# Tuning a minibinder against GreA

A tyrosine on one strand of GreA, a bacterial transcription elongation factor, sits where two helices of a 77-residue minibinder can both reach it. Its ring offers a surface for packing, and its hydroxyl can form hydrogen bonds.

Target sequence: MTKFLTEEGLKKLKDELENRKTTLRQDIANAIKEAKEQGDLSENAEYSEAKRQQSENESKIAELEFILKEAQVVAYSKSEDTVQMSSTVKVKYNGSEMEFKIVGSNEADPASFKISNESPMGRSFLGKKKGDKVDVETPGGRMKYEIMDVR

Starting binder: GEEEEERRREAEEMVENYEKLAEKLEKRDDPLSKEVREVIEKFLKLVEEARDDVSKQAKILVLLTMFIFEYYWDLLQ

Predicted structure:
């Protein structure tokens, strides 16, 4: 499944990945080395914990690399003509104009008009262009939006 | 005008539908249903306070819908 991220979210993940691949990986390697110097690895709690941290860190690195590889493909294909991740969409609903920003699920903030690309509303706008009419089924009924601008 | 009346009817229909949802949630005893009901009631009070400004009502109803979708939708399924 392709992951959708804003530029800010992408940077946060890149920074975390870099730290895990450099500083944290080295710190864990050093912890393993120090634990080994104590001897008796079979009953060495420091060694066991360091190996657990290594496993968790390497698993997270693999996960982040997968996410970032797919997210970079989306970022490079961004078009200001269609609604996609990080787009600001100006819509008209019931005669009123308002703007949303399409963001990842961990960045959603309805009070700031940031909606997740994975929510029913966010999904309905993805791929749409200026002039498109979008119907969103909601608990309040069918809301009919017109896309006034995408940037 | 006729367009203004249609906008008011749209807002009224949305309010009625959210009121029906709040009534359904009132019949449930779990804390989450109570929380969602209170959120709906709070936003609908803001819609009533904006009864003379249909554009403001529209924005409030969109905001309520976004709250439901982002915070409560998975739990209401």
């Amino acid at each position: 499944m392709t992951k959708f991220l804003t530029e800010e979210g992408l940077k946060k993940l890149k920074d975390e990945l870099e730290n895990r691949k450099t500083t944290l990986r080295q710190d864990i390697a050093n912890a393993i080395k120090e634990a080994k110097e104590q001897g008796d690895l079979s009953e060495n709690a420091e060694y066991s914990e360091a190996k657990r941290q290594q496993s968790e860190n390497e698993s997270k690195i693999a996960e982040l690399e997968f996410i970032l590889k797919e997210a970079q493909v989306v970022a490079y294909s961004k078009s200001e003509d269609t609604v996609q991740m990080s787009s600001t969409v100006k819509v008209k609903y019931n005669g009123s104009e308002m703007e949303f920003k399409i963001v990842g699920s961990n960045e959603a903030d309805p009070a700031s008009f940031k909606i997740s690309n994975e929510s029913p509303m966010g999904r309905s706008f993805l791929g749409k262009k200026k002039g498109d009419k979008v119907d969103v089924e909601t608990p309040g009924g069918r809301m009919k939006y017109e896309i006034m601008d995408v940037r | 005008g006729e367009e203004e009346e249609e906008r008011r009817r749209e807002a009224e229909e949305m309010v009625e539908n959210y009121e029906k949802l709040a009534e359904k949630l009132e019949k449930r005893d779990d804390p989450l249903s109570k929380e969602v009901r209170e959120v709906i009631e709070k936003f609908l009070k803001l819609v009533e306070e904006a009864r003379d400004d249909v554009s403001k009502q529209a924005k409030i109803l969109v905001l309520l819908t976004m709250f439901i979708f982002e915070y409560y939708w998975d739990l209401l399924q």

That tyrosine is the target's Y93. Binder helix 1 runs past it to the target loop carrying P139 and G140, while helix 3 covers a largely nonpolar patch that includes GreA's M98, P110, M121 and M143.

Every structure and binding effect here is a computer prediction, not a measurement. Each variant is compared with its parent, the best design so far.

## A58->Q

Problem: What happens when a small alanine in helix 3 becomes glutamine?

Solution: A58->Q is predicted to be deleterious. The alanine rests against target Y93, whereas glutamine hydrogen-bonds to target S96 instead, and binder V62 loses touch with target Y145. The new bond probably fails to repay the lost packing, and the parent stays.

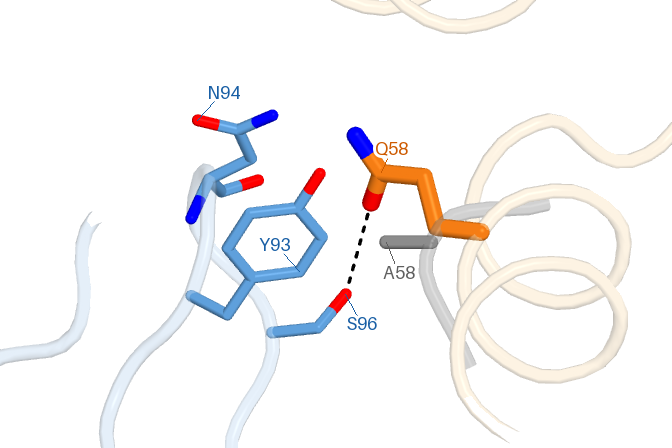
A58->Q near target Y93, N94 and S96, with the old side chain gray, the new one orange and target residues blue. Throughout, dashed lines are the polar contacts of just the one model drawn; the text counts only contacts that most of the models share.

## V62->Y/T65->I

Problem: How do a tyrosine and an isoleucine fare midway along helix 3?

Solution: V62->Y/T65->I is far less likely to bind, by the model. In the parent, V62 nestles among target Y93, M98, F100, M143 and Y145, while T65 meets target T138 and M143. The variant cannot be placed reliably on GreA. Crowding is plausible, but neither change can be singled out.

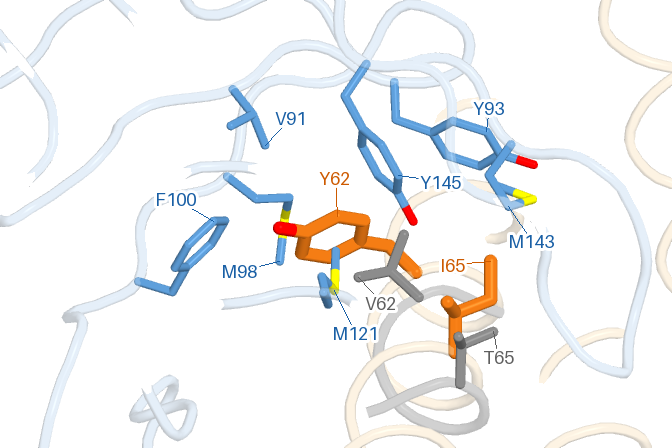
V62->Y/T65->I among target Y93, M98, F100, M121 and M143.

## V62->L

Problem: What does one extra carbon do at binder position 62?

Solution: With V62->L, predicted binding is much weaker. Leucine keeps most of valine's neighbors but loses target Y145, and binder E10 no longer hydrogen-bonds to target Y93. Both side chains are nonpolar, so this spot seems to select for valine's compact shape.

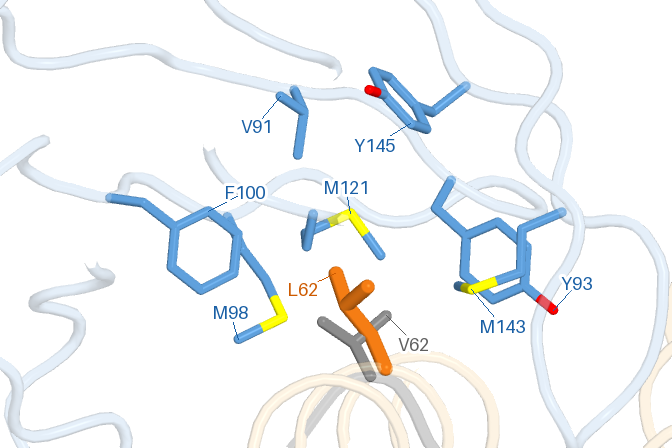
V62->L with target Y93, M98, F100, M143 and Y145.

## R7->L/Y18->G

Problem: How does helix 1 respond to leucine and glycine in place of arginine and tyrosine?

Solution: R7->L/Y18->G is expected to hurt badly. The parent's R7 hydrogen-bonds with target N94, and its Y18 lies against target P139 and G140. No dependable arrangement emerges for the variant. Glycine removes a ring and tends to destabilize helices, which may contribute, though the leucine could matter too.

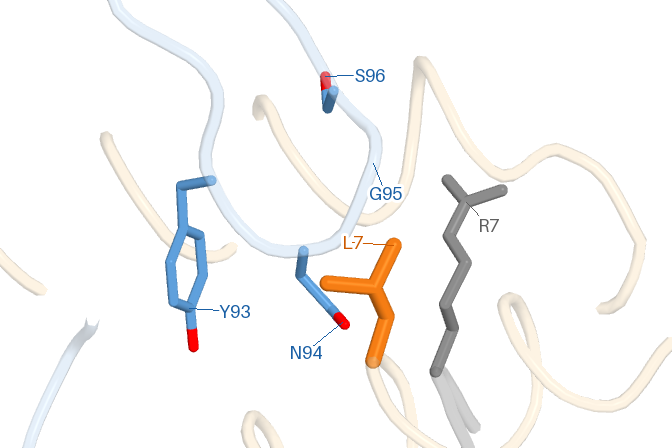
R7->L near target N94 and G95, with the variant laid onto the parent's pose.

## A11->T

Problem: Does adding a hydroxyl group at binder position 11 matter?

Solution: A11->T is predicted to be neutral. Alanine only grazes target N94, while threonine hydrogen-bonds to it. Such a bond may simply replace one with water, and the change is not kept.

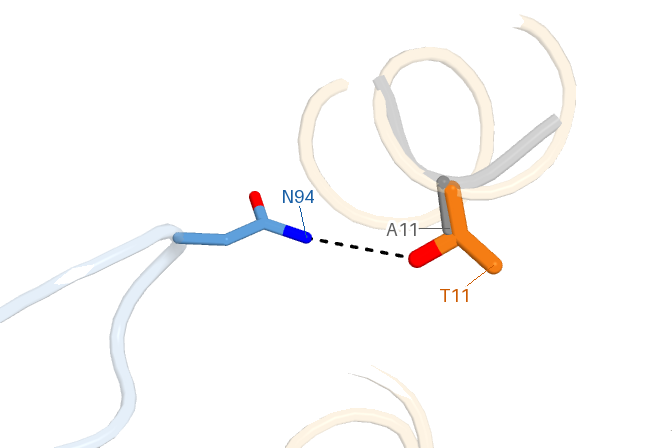
A11->T beside target N94.

## E10->R/K59->T

Problem: What follows from reversing one charge and removing another?

Solution: E10->R/K59->T is predicted to be strongly deleterious. In the parent, E10 hydrogen-bonds to target Y93, and K59 merely brushes target S96, E97 and M98. The variant's position on GreA is uncertain, so disruption of the Y93 bond is only one possible explanation.

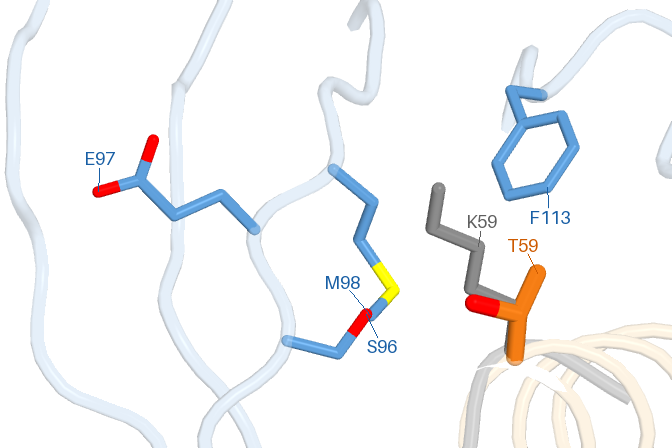
K59->T near target S96, E97 and M98, with the variant superimposed on the parent's pose.

## L63->P

Problem: What does a proline do inside helix 3?

Solution: L63->P makes predicted binding weaker. Leucine makes only glancing contact with target P110 and A111. Proline meets target F113, but binder V62 loses target F100, and binder R7 loses part of its hold on target N94 and G95. Lacking a backbone NH, proline may distort the helix.

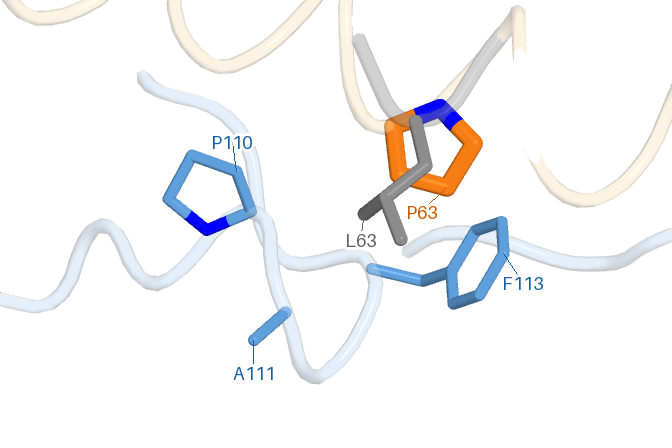
L63->P beside target P110, A111 and F113.

## A11->L/T65->Y

Problem: What if each contacting helix carries a larger side chain?

Solution: A11->L/T65->Y is expected to hurt. Leucine extends alanine's faint contact into packing against target Y93 and N94, and tyrosine adds target M121 and V136 to threonine's partners. However, binder E10 loses its bond to target Y93, and binder M66 loses target M121. The newcomers may gain their contacts at their neighbors' expense.

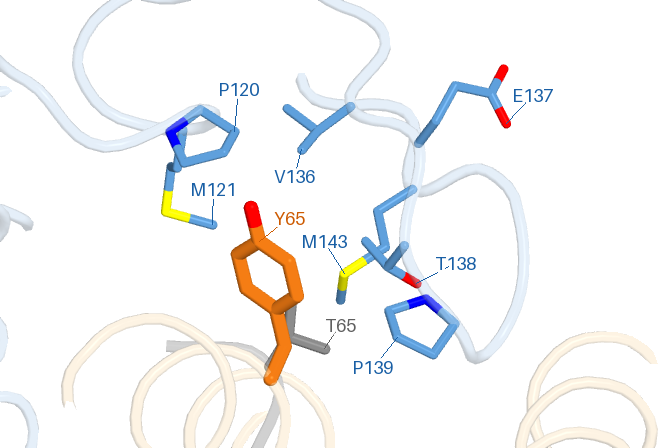
T65->Y among target M121, V136, T138 and M143.

## E10->L/A58->F

Problem: How do more hydrophobic residues fare at binder positions 10 and 58?

Solution: For E10->L/A58->F, predicted binding is far weaker. Phenylalanine keeps alanine's contact with target Y93 and adds N94, but leucine gives up glutamate's hydrogen bond to Y93 and scarcely reaches GreA. The missing bond, the bulk at 58 or both could be responsible.

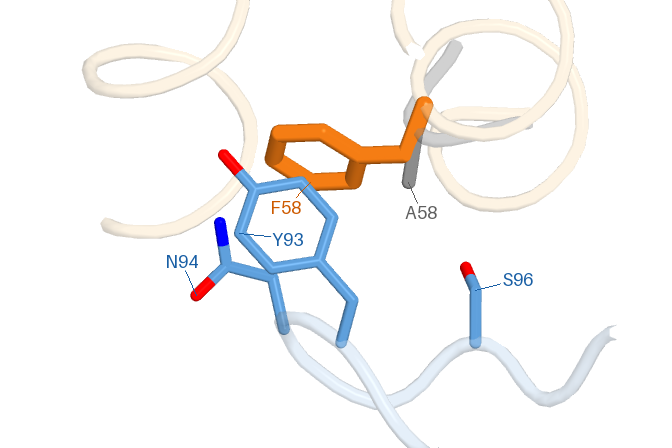
A58->F beside target Y93, N94 and S96.

## E6->R/R7->Q

Problem: What comes of rearranging the charges early in helix 1?

Solution: E6->R/R7->Q is predicted to be neutral, so the parent stays. Position 6 has no consistent target partner in either form. Glutamine at 7 loses arginine's contact with target G95 and its bond to the backbone of target N94, but the binder's own backbone still bonds to N94, which may be enough.

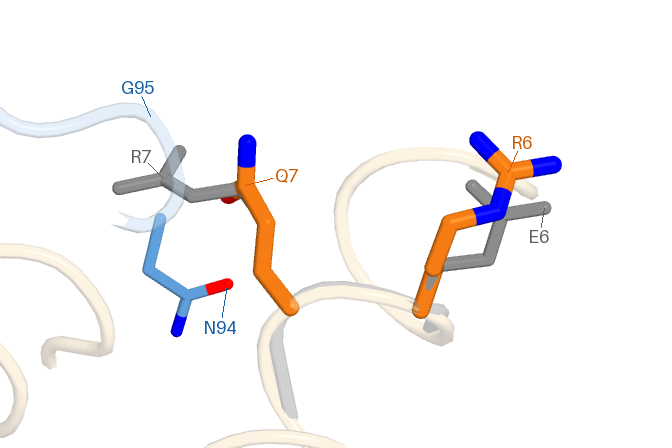
E6->R/R7->Q near target N94 and G95, with the parent laid onto the variant's pose.

## E13->R/S55->K

Problem: How does a new positive side chain on each contacting helix affect the design?

Solution: E13->R/S55->K is predicted to be beneficial, and this variant becomes the parent. Lysine keeps serine's backbone hydrogen bond to target S96 and also lies against target G95 and S96. Binder K59 now meets S96 too, although binder R7 loses its bond to the backbone of target N94. Arginine at 13, like glutamate, only skims target G140. The added packing may explain the gain, but neither change is tested alone.

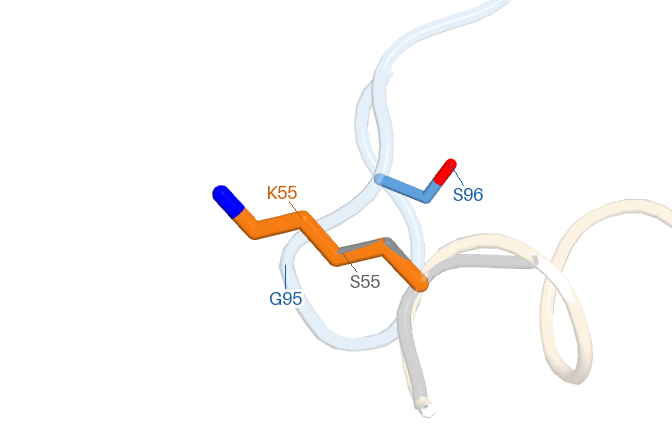
S55->K beside target G95 and S96.

## M66->I

Problem: What happens when a flexible methionine in helix 3 becomes a branched isoleucine?

Solution: M66->I leaves predicted binding about the same and is not kept. Both residues touch target P110, F113, I115 and M121, and isoleucine adds F100. This patch seems to accept either of these similarly sized nonpolar side chains.

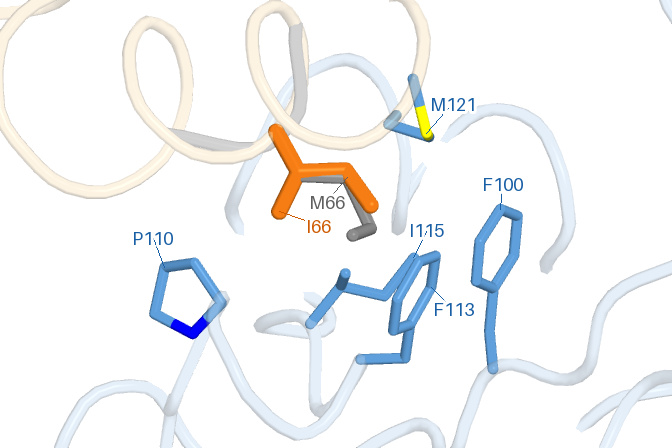
M66->I among target F100, P110, F113, I115 and M121.

## F67->Y

Problem: Does a hydroxyl on the ring at binder position 67 make a difference?

Solution: With F67->Y, predicted binding is stronger, and the change is carried forward. Phenylalanine touches target P110 and A111. Tyrosine keeps P110, and binder L63 now settles against that proline too. Aromatic rings pack well on proline, but both residues have one and no new hydrogen bond appears, so the contacts do not fully explain the gain.

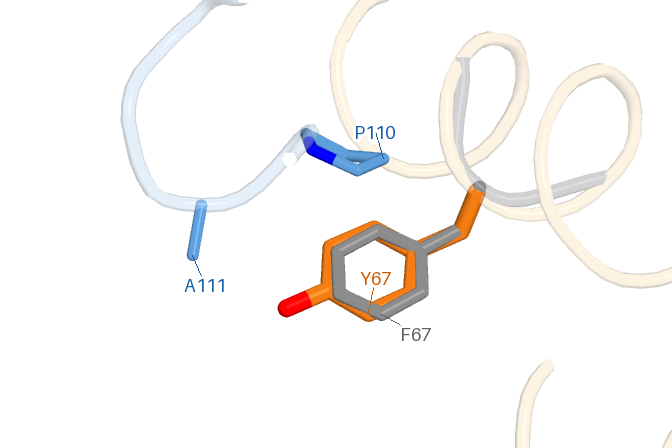
F67->Y beside target P110 and A111.

## N17->F/Y71->W

Problem: What do a new ring in helix 1 and a larger one in helix 3 do together?

Solution: N17->F/Y71->W is much less likely to bind, by the model. Phenylalanine touches target P139 and G140 but cannot make asparagine's hydrogen bond to the G140 backbone, and binder M14 and Y18 lose contacts with that loop. Tryptophan meets target P110, as tyrosine does. A disturbed fit at the loop is a reasonable guess, though the two effects are not separated.

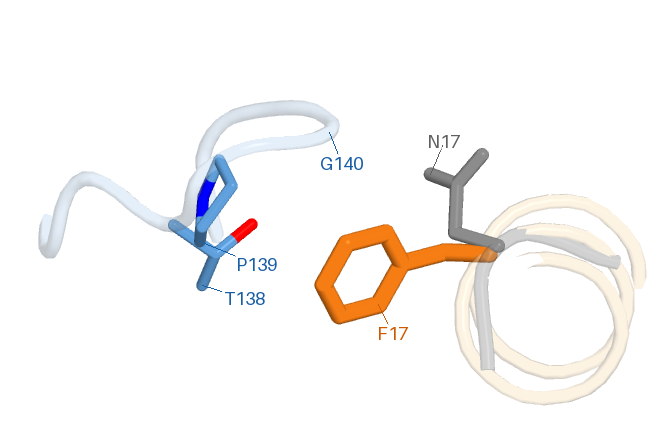
N17->F near target T138, P139 and G140, with the parent laid onto the variant's pose.

## Y67->L

Problem: How does leucine compare with tyrosine at binder position 67?

Solution: Y67->L is predicted to be deleterious. Leucine still reaches target P110, but binder V62 loses target M143. A flat ring probably suits the proline better than a branched chain does.

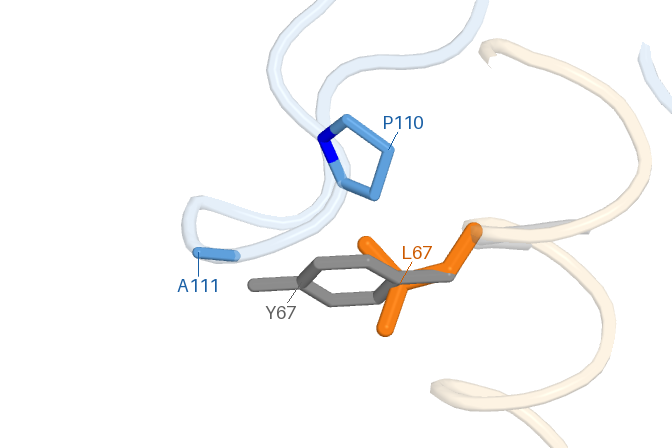
Y67->L beside target P110 and A111.

## M66->W

Problem: What does tryptophan do at binder position 66?

Solution: M66->W is expected to hurt substantially. Compared with methionine, it gains target M98 and F100 but loses P110. Binder T65 also parts from target M121, and binder E70 from target I115. Since isoleucine is tolerated here, the double ring is probably too bulky.

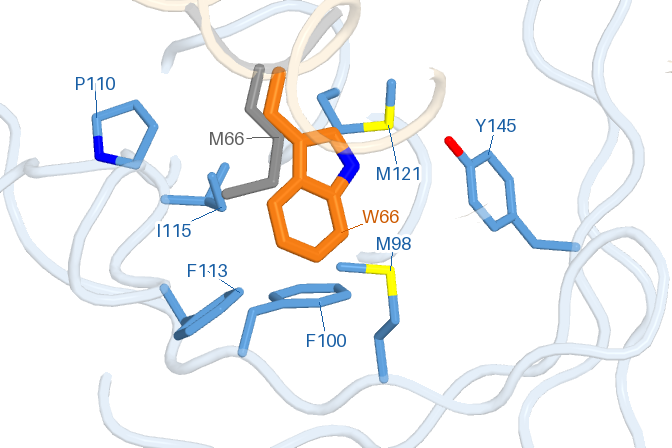
M66->W among target M98, F100, P110, F113, I115 and M121.

## R7->Q

Problem: What is the effect of glutamine at binder position 7 on its own?

Solution: R7->Q is predicted to be neutral, and the parent stays. Contact with target G95 disappears, while packing against target N94 and the bond from the binder's backbone to it persist. Arginine's charge appears dispensable.

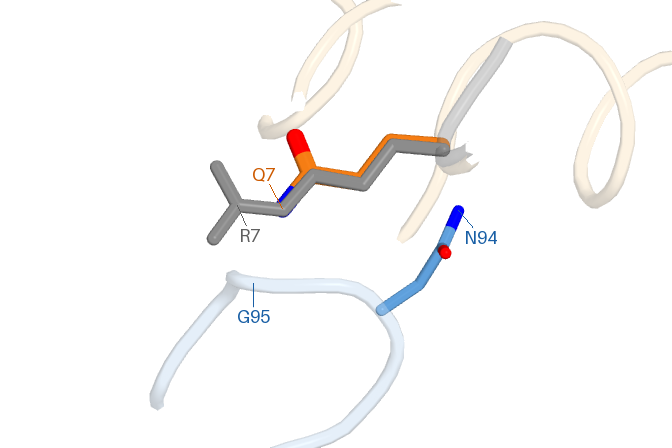
R7->Q beside target N94 and G95.

## The final design: E13->R/S55->K/F67->Y

The best design overall carries E13->R/S55->K/F67->Y. Its predicted binding is far stronger than the starting binder's, and its interface is modelled with confidence. In this complex, binder R13 also hydrogen-bonds to the backbone of target R142.

Final binder: GEEEEERRREAERMVENYEKLAEKLEKRDDPLSKEVREVIEKFLKLVEEARDDVKKQAKILVLLTMYIFEYYWDLLQ

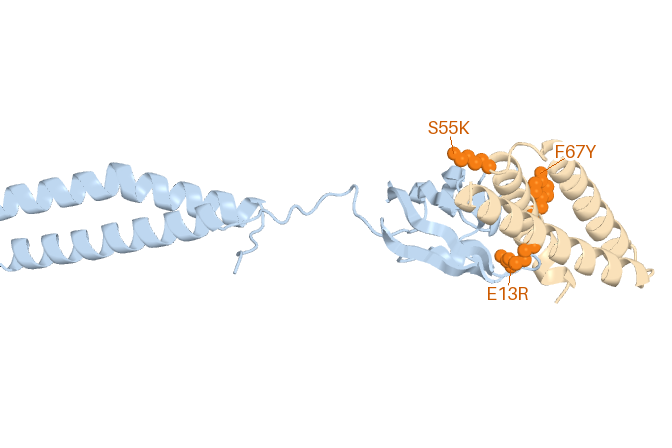
The whole final complex, with GreA pale blue, the binder pale orange and the side chains from E13->R/S55->K/F67->Y as orange spheres.

## What GreA wants from a binder

At the center, the predictions favor modestly sized nonpolar side chains: valine at binder position 62, against target Y93, M98 and M143, and methionine or isoleucine at 66, against target F113, I115 and M121. Around them, aromatic rings cover the target's prolines. Tyrosine is the best residue tried at 67, on target P110. Binder F69 and W73 lie on target P120 and P139, though neither is varied.

The favored designs also keep hydrogen bonds from binder E10 to target Y93, from binder N17 to the target G140 backbone, and from the untested binder E70 to target S116 and S119. Binder R13 and K55 are favored as a pair, while position 7 accepts arginine or glutamine.

The predictions disfavor leucine at 62, tryptophan at 66, glutamine at 58, leucine at 67 and proline at 63. Paired changes that replace binder E10, N17, Y18 or T65 also fare poorly, although the cause within each pair is unresolved. On this surface, a larger side chain often reaches more of the target and still weakens predicted binding, so check what its neighbors lose.